Scientist: The target is a DnaA/Hda family protein from Lactobacillaceae.

Its sequence is: MMNNDHLKMILVRGENYEFRERLINQAFDTGVTIVEVEQFMEDYEASQRGGQVGAQKFKDRYDDYDVLVIENLEQLAGNRAKLQEKLFDRVYARSHAGKLTVLSGNAAFIIAGESEEYLQMLSLGKNIFVG

The starting minibinder is: MKEFEFYFVTKDGKLFKAVPKKPKFPNGSPLVRIIEADFDPEKGLAYVKVEDIKTGEKKTEVYKLEEQ

Computed backbone of the complex, before any changes:
């Protein structure tokens, strides 16, 4: 059970997507929703066009998933510090509600160009290397 | 930053926890990114290469493996 200085978050790292997917599916029988990080970004962008109502629907949707898996996390690299922040806003909200978030991507470069805050947040979860 | 919790999983599904051999610096962990990681179940060791984001210094940390 996570205490107050941990997030309910797991990092799955490995080059082989099918191995990552197998591990995730073996760990959870039901309630797993897998979203590519690019889809998360598109959904966020679309939510901004919907004003206050759109923004709230985005939060409610992503916070409502039982187990949320974000795949190919390395695609948040580069000039995407704002999106990194928005992703972790959802991880925090989900964790406070007792809901697990799984961040999944390649082993070496999940996030290039990480901010100090982002690196600190990653240390609050479990890191699992597959392969 | 907090020390990472590392686990390693083989293709046949064996789970190992990586345990620090002993802390080298009591001042807390620097901010690092993980460059690569590997493990050797026969030797009972894991190797995690990290880079300090402020200095660019790279080093490999060695951990003991505990089968779960």

Every structure and outcome here is a computed prediction, not a laboratory measurement.

The first step changes binder Glu5 to Asp, Ile53 to Leu and Lys54 to Phe. True or false: this variant would outperform the starting design.

Colleague: False, it is predicted to underperform. Originally, Glu5 lies against target Lys126 and pairs backbones with target Asn127, while Ile53 rests on target Glu116 and Leu119, and Lys54 grazes that glutamate. The variant has no reliable placement, and no single substitution can be blamed.

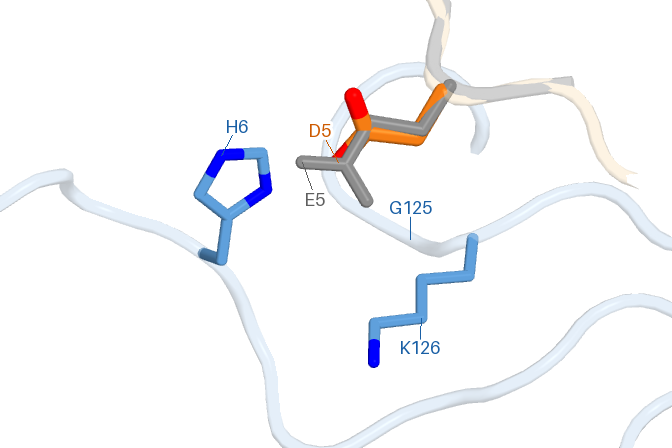
Binder Glu5 to Asp, with the old side chain gray, the new one orange, and target His6, Gly125 and Lys126 blue. In every panel, a dashed line is a polar contact in that particular model; the text goes by what most predictions agree on, which may be fewer bonds.

Scientist: What happens to binding when the starting binder carries Phe8 to Ile?

Colleague: Predicted binding deteriorates. Phe8, in the binder's first strand, leans on target Phe129, and with isoleucine the pose becomes uncertain. Both are hydrophobic, so the flat ring's shape may be what matters.

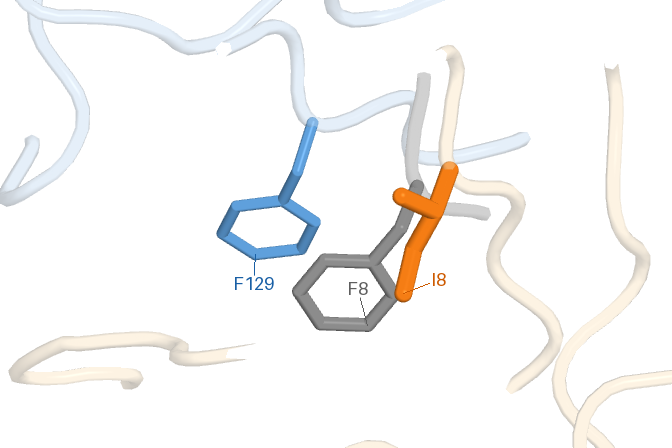
Binder Phe8 to Ile, beside target Phe129.

Scientist: True or false: changing binder Glu5 to Tyr gives looser predicted binding than the starting design.

Colleague: True, it is expected to bind less tightly, and no dependable pose emerges. Tyrosine removes a negative charge near target Lys126 and adds a bulky ring, which may fit poorly beside the paired strands.

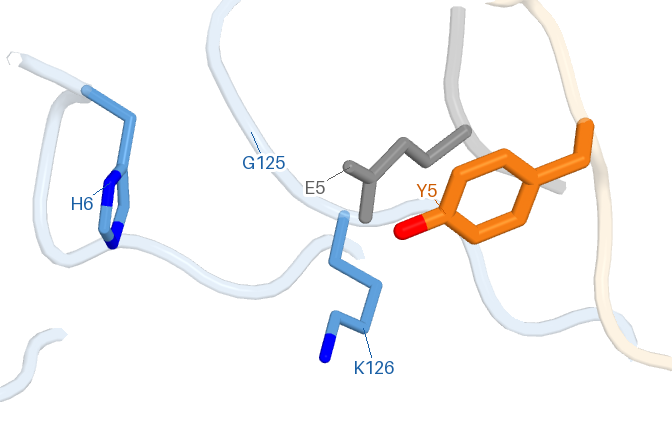
Binder Glu5 to Tyr, with target His6, Gly125 and Lys126.

Scientist: Is a binder with Leu31 to Glu going to bind worse?

Colleague: Yes, worse, by prediction. This loop leucine nestles against Glu116, Leu119 and Gln120 on a target helix. Glutamate leaves the placement unresolved, plausibly because it removes hydrophobic contact and brings like charges together.

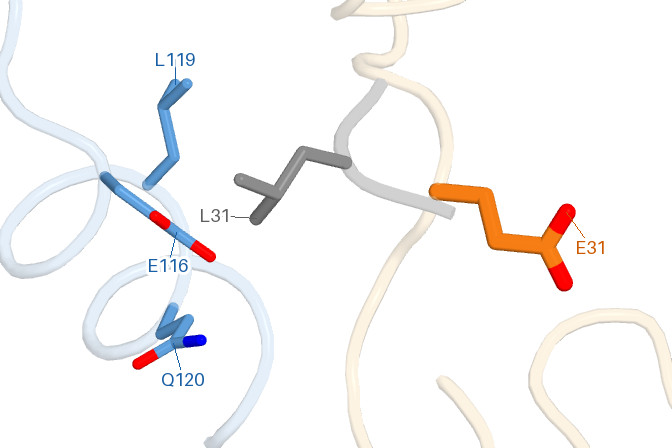
Binder Leu31 to Glu, with target Glu116, Leu119 and Gln120.

Scientist: True or false: a binder with Ile53 to Ser would outperform the starting design.

Colleague: False, it is expected to underperform. Ile53 reaches from another loop to target Glu116 and Leu119. The serine variant finds no convincing pose, suggesting that a small polar group covers this patch poorly.

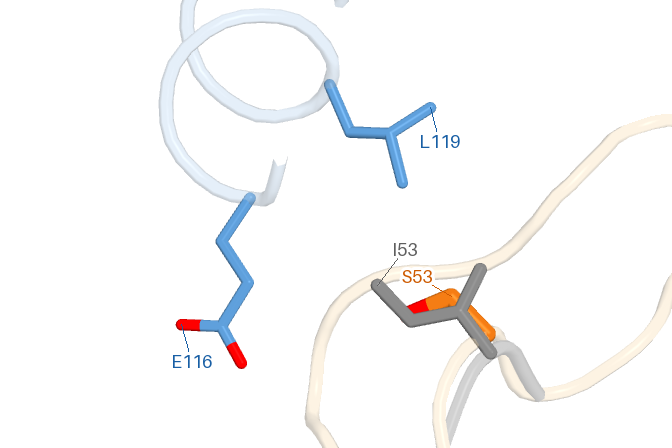
Binder Ile53 to Ser, laid onto the earlier design's pose, with target Glu116 and Leu119.

Scientist: What happens when the binder carries Glu3 to Asp, Ala37 to Leu and Lys54 to Tyr?

Colleague: Modelled binding deteriorates and the pose is uncertain, so the starting design still stands. Glu3 and Lys54 only brush the target, whereas Ala37, in the binder's third strand, sits against target Phe129. Leucine could crowd that ring, though its effect is not isolated.

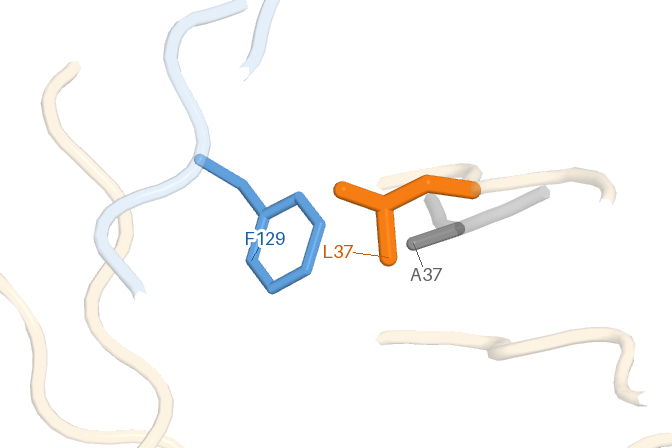
Binder Ala37 to Leu, beside target Phe129.

Scientist: True or false: with Glu5 to Gln, the binder is predicted to hold less tightly than the starting design.

Colleague: False; it is predicted to bind more tightly, and becomes the best design so far. Gln5 keeps the contact with target Lys126 and the backbone bond to Asn127, and now also touches and hydrogen bonds to target His6. The amide preserves glutamate's length but can donate hydrogen bonds, which may explain the gain.

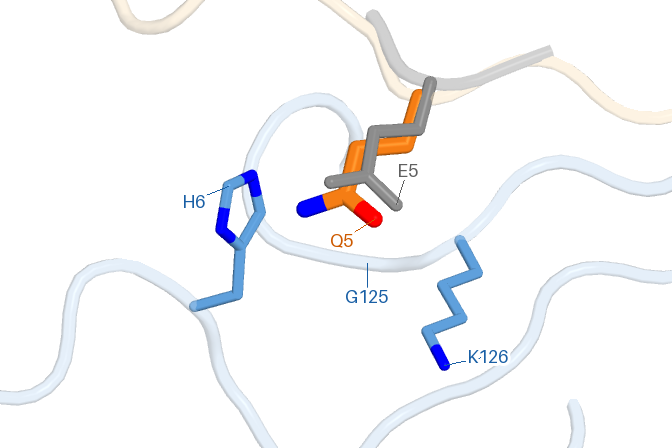
Binder Glu5 to Gln, with target His6, Gly125 and Lys126.

Scientist: With Gln5 carried forward, is binder Glu3 to Ile going to make binding worse?

Colleague: Yes, far worse in the prediction, with no trustworthy pose. Glu3 sits in a loop and only skims target His6 and Ser123, so its contacts do not explain so large a loss.

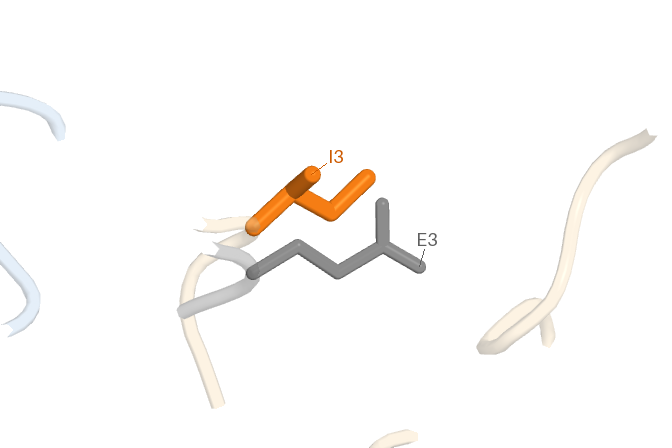
Binder Glu3 to Ile, with no target residue near enough to draw.

Scientist: True or false: a binder with Gln5 to Val, Ile34 to Met and Ala37 to Ser would outperform the best design so far.

Colleague: False, it is computed to underperform, and the pose shifts. Val5 makes backbone bonds to target Asn127 and Phe129 but loses His6 and Lys126. Met34 still meets target Phe129, while Ser37 has no consistent partner. Elsewhere, binder Phe4 and Tyr7 find new contacts as Lys2 and Phe4 lose old ones, so the cause is hard to assign.

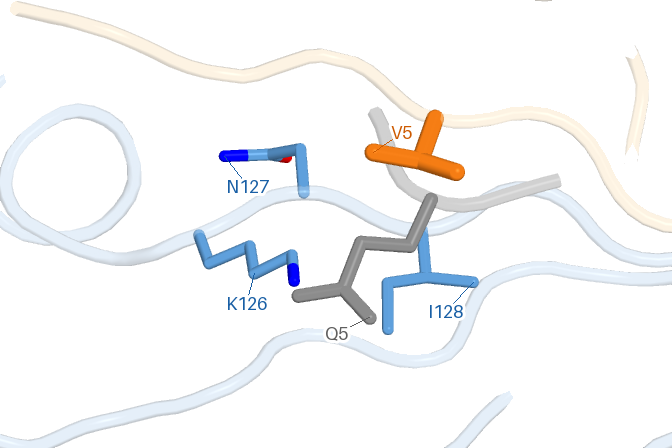
Binder Gln5 to Val, with the old binder laid onto the new pose beside target Lys126, Asn127 and Ile128.

Scientist: What happens to binding when the binder carries Ile53 to Val?

Colleague: Predicted binding improves, and Val53 is kept. Isoleucine rests against target Leu119, whereas the shorter valine only grazes it, so added contact is not the explanation. Given serine's result, this loop may prefer a compact side chain that is still hydrophobic.

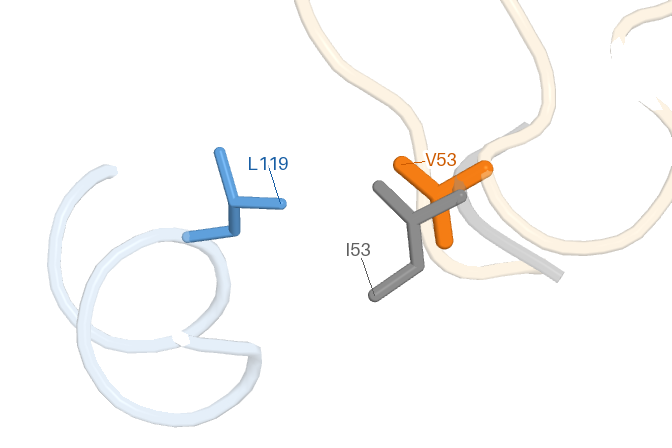
Binder Ile53 to Val, beside target Leu119.

Scientist: True or false: a binder with Lys21 to Met, Val32 to Ile and Ile35 to Leu is expected to bind less tightly than the best design so far.

Colleague: False; modelled binding is tighter, and all three carry forward. Before and after, binder position 21 has no lasting target contact, while 32 and 35, in the third strand, just brush target Leu119 and Ala108 respectively. New packing appears elsewhere, between binder Met1 and target Leu119, and binder Arg33 and target Glu114. The benefit may be indirect, and no one substitution earns the credit.

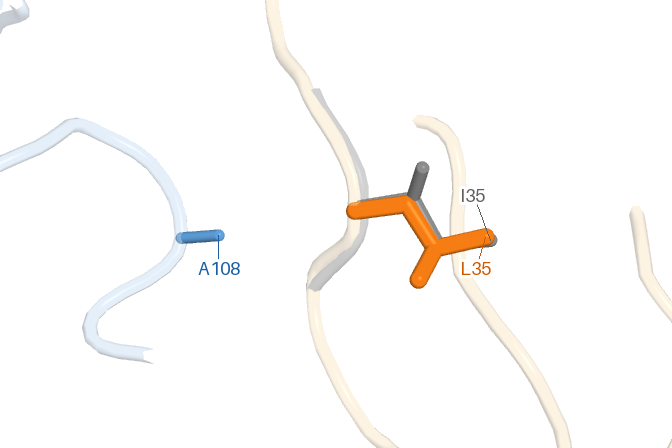
Binder Ile35 to Leu, beside target Ala108.

Scientist: Is a binder with Phe8 to Met going to bind worse?

Colleague: Yes, predicted binding is far worse. The ring that lay against target Phe129 gives way to a flexible chain, and the placement becomes unreliable. Together with isoleucine's result, this suggests that hydrophobicity alone cannot replace the contact between rings.

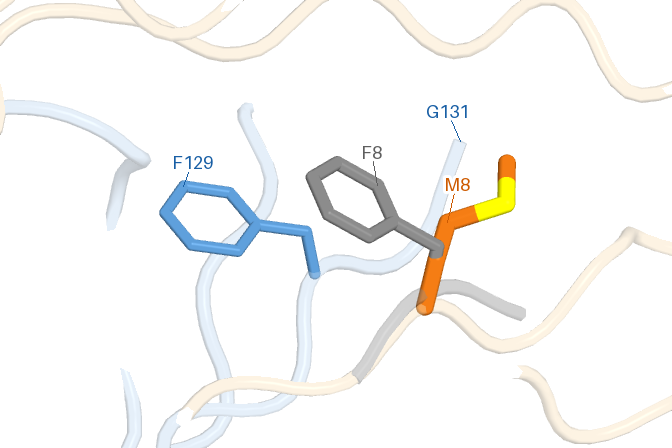
Binder Phe8 to Met, with target Phe129 and Gly131.

Scientist: True or false: a binder with Phe8 to Tyr, Leu31 to Trp and Ile34 to Leu would outperform the best design so far.

Colleague: False, it is predicted to fall far behind, without a settled pose. Beforehand, Phe8 meets target Phe129, Leu31 meets target Glu116 and Leu119, and Ile34 makes only glancing contacts. The added hydroxyl or the bulky tryptophan might fit badly, but their effects cannot be separated.

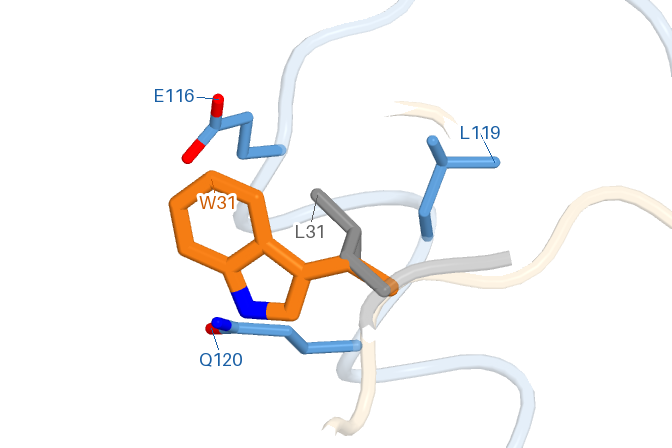
Binder Leu31 to Trp, laid onto the earlier design's pose, with target Glu116, Leu119 and Gln120.

Scientist: What happens when the binder carries Phe4 to Arg?

Colleague: Binding is expected to deteriorate. Phe4, just before the first strand, covers target Leu122, Ser123 and Asn127, whereas arginine scarcely reaches Ser123. Binder Ile32, Ile34 and Val53 gain packing, while Met1, Lys2 and Arg33 lose some. A charged chain seems a poor replacement for a ring on this partly hydrophobic patch.

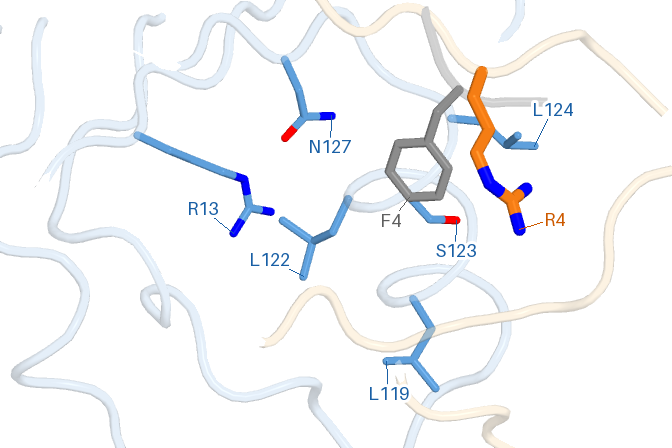
Binder Phe4 to Arg, with target residues including Leu122, Ser123 and Asn127.

Scientist: True or false: a binder with Lys2 to Arg, Phe4 to Ile and Gln5 to Tyr is predicted to bind less tightly than the best design so far.

Colleague: True, far less tightly by prediction, with no credible pose. In the best design so far, Lys2 lies against target His6, Ser123 and Leu124, Phe4 covers its patch, and Gln5 now hydrogen bonds to the backbone of target Asn4. Tyrosine at binder position 5 was unfavorable alone, so it may contribute, as may losing the Phe4 ring.

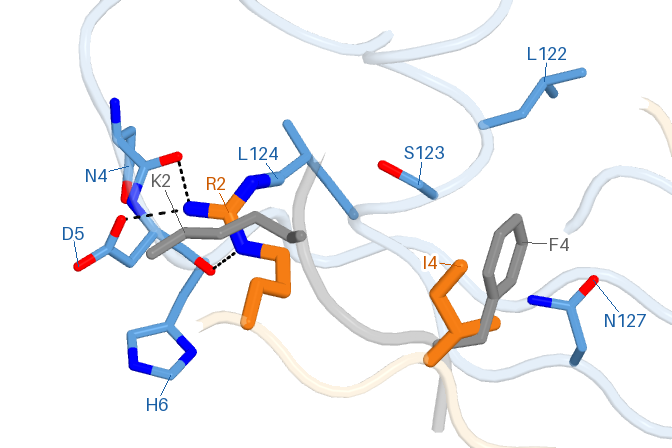
Binder Lys2 to Arg and Phe4 to Ile, with target residues including His6, Leu122, Ser123 and Leu124.

Scientist: Is a binder with Gln5 to Asn, Tyr7 to Gln and Arg33 to Gln going to bind worse?

Colleague: Yes, computed binding is far worse, and the pose is undetermined. Asparagine shortens the amide that reached target Asn4, position 7 loses the ring lying on target Lys126 and Ile128, and neutral Gln33 cannot form arginine's salt bridge with target Glu114. Any of these could matter.

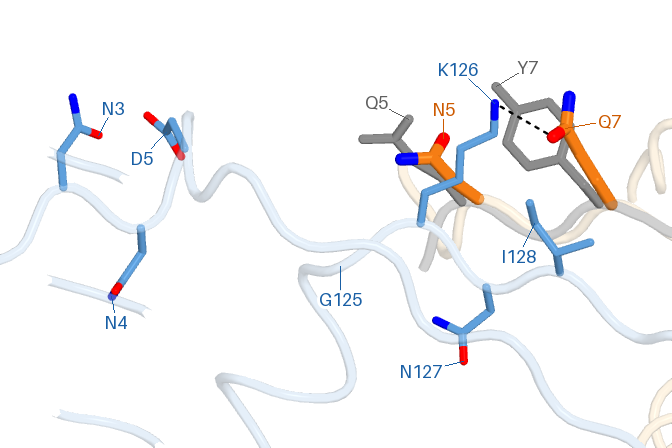
Binder Tyr7 to Gln and Gln5 to Asn, with target residues including Asn4, Lys126, Asn127 and Ile128.

Scientist: True or false: a binder with Lys24 to Arg would outperform the best design so far.

Colleague: False, it is predicted to underperform. Both residues are positive, and neither holds a target contact from this loop. Binder Met1 loses its packing against target Leu119, but the local contacts do not explain why.

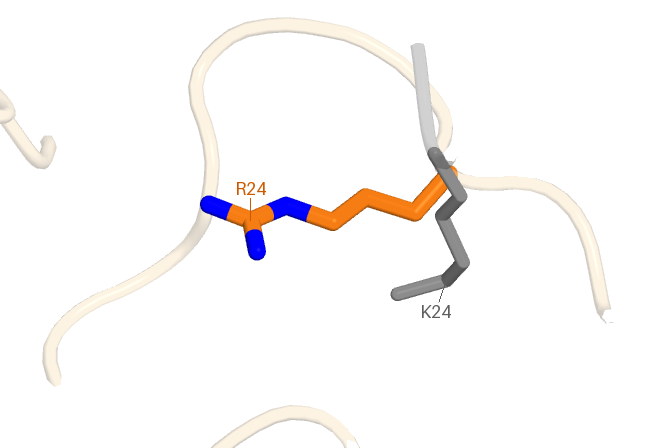
Binder Lys24 to Arg, with no target residue near enough to draw.

Scientist: Which design is best overall?

Colleague: The binder combining Glu5 to Gln, Lys21 to Met, Val32 to Ile, Ile35 to Leu and Ile53 to Val. It is predicted to bind far better than the starting design, with a confidently modelled interface.

Its sequence is: MKEFQFYFVTKDGKLFKAVPMKPKFPNGSPLIRILEADFDPEKGLAYVKVEDVKTGEKKTEVYKLEEQ

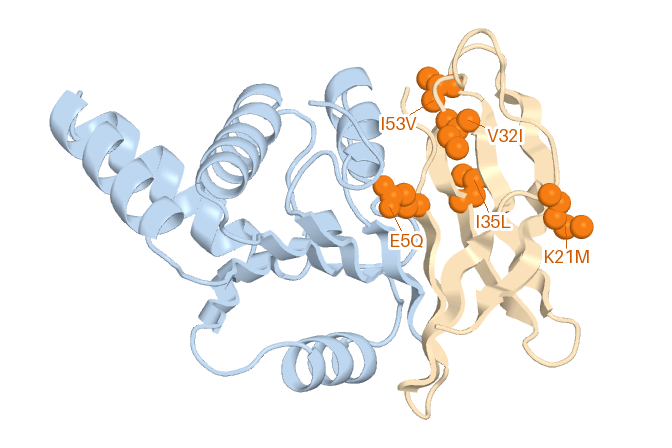
The final complex, with the target pale blue, the binder pale orange and side chains that differ from the start as orange spheres.

Scientist: What does this target want from a binder?

Colleague: The predictions favor a binder strand whose backbone, at positions 5, 7 and 9, pairs with target Asn127 and Phe129. Aromatic side chains surround that pairing: binder Phe4 on target Leu122, Phe6 and Phe8 on target Phe129, and Tyr7 on target Lys126 and Ile128. Glutamine is the preferred residue tried at binder position 5. Near the target helix bearing Leu119, the predictions favor hydrophobic binder residues of modest size, Leu31 and Val53. The best design also keeps small Ala37 against target Phe129 and Arg33 paired with target Glu114, though neither was changed alone.

In the binder, the predictions disfavor trading Phe8 for a nonaromatic chain, putting arginine at 4, tyrosine at 5, glutamate at 31 or serine at 53. They also argue against treating positions with little target contact as free to change, since substitutions at binder positions 3 and 24 both weaken predicted binding.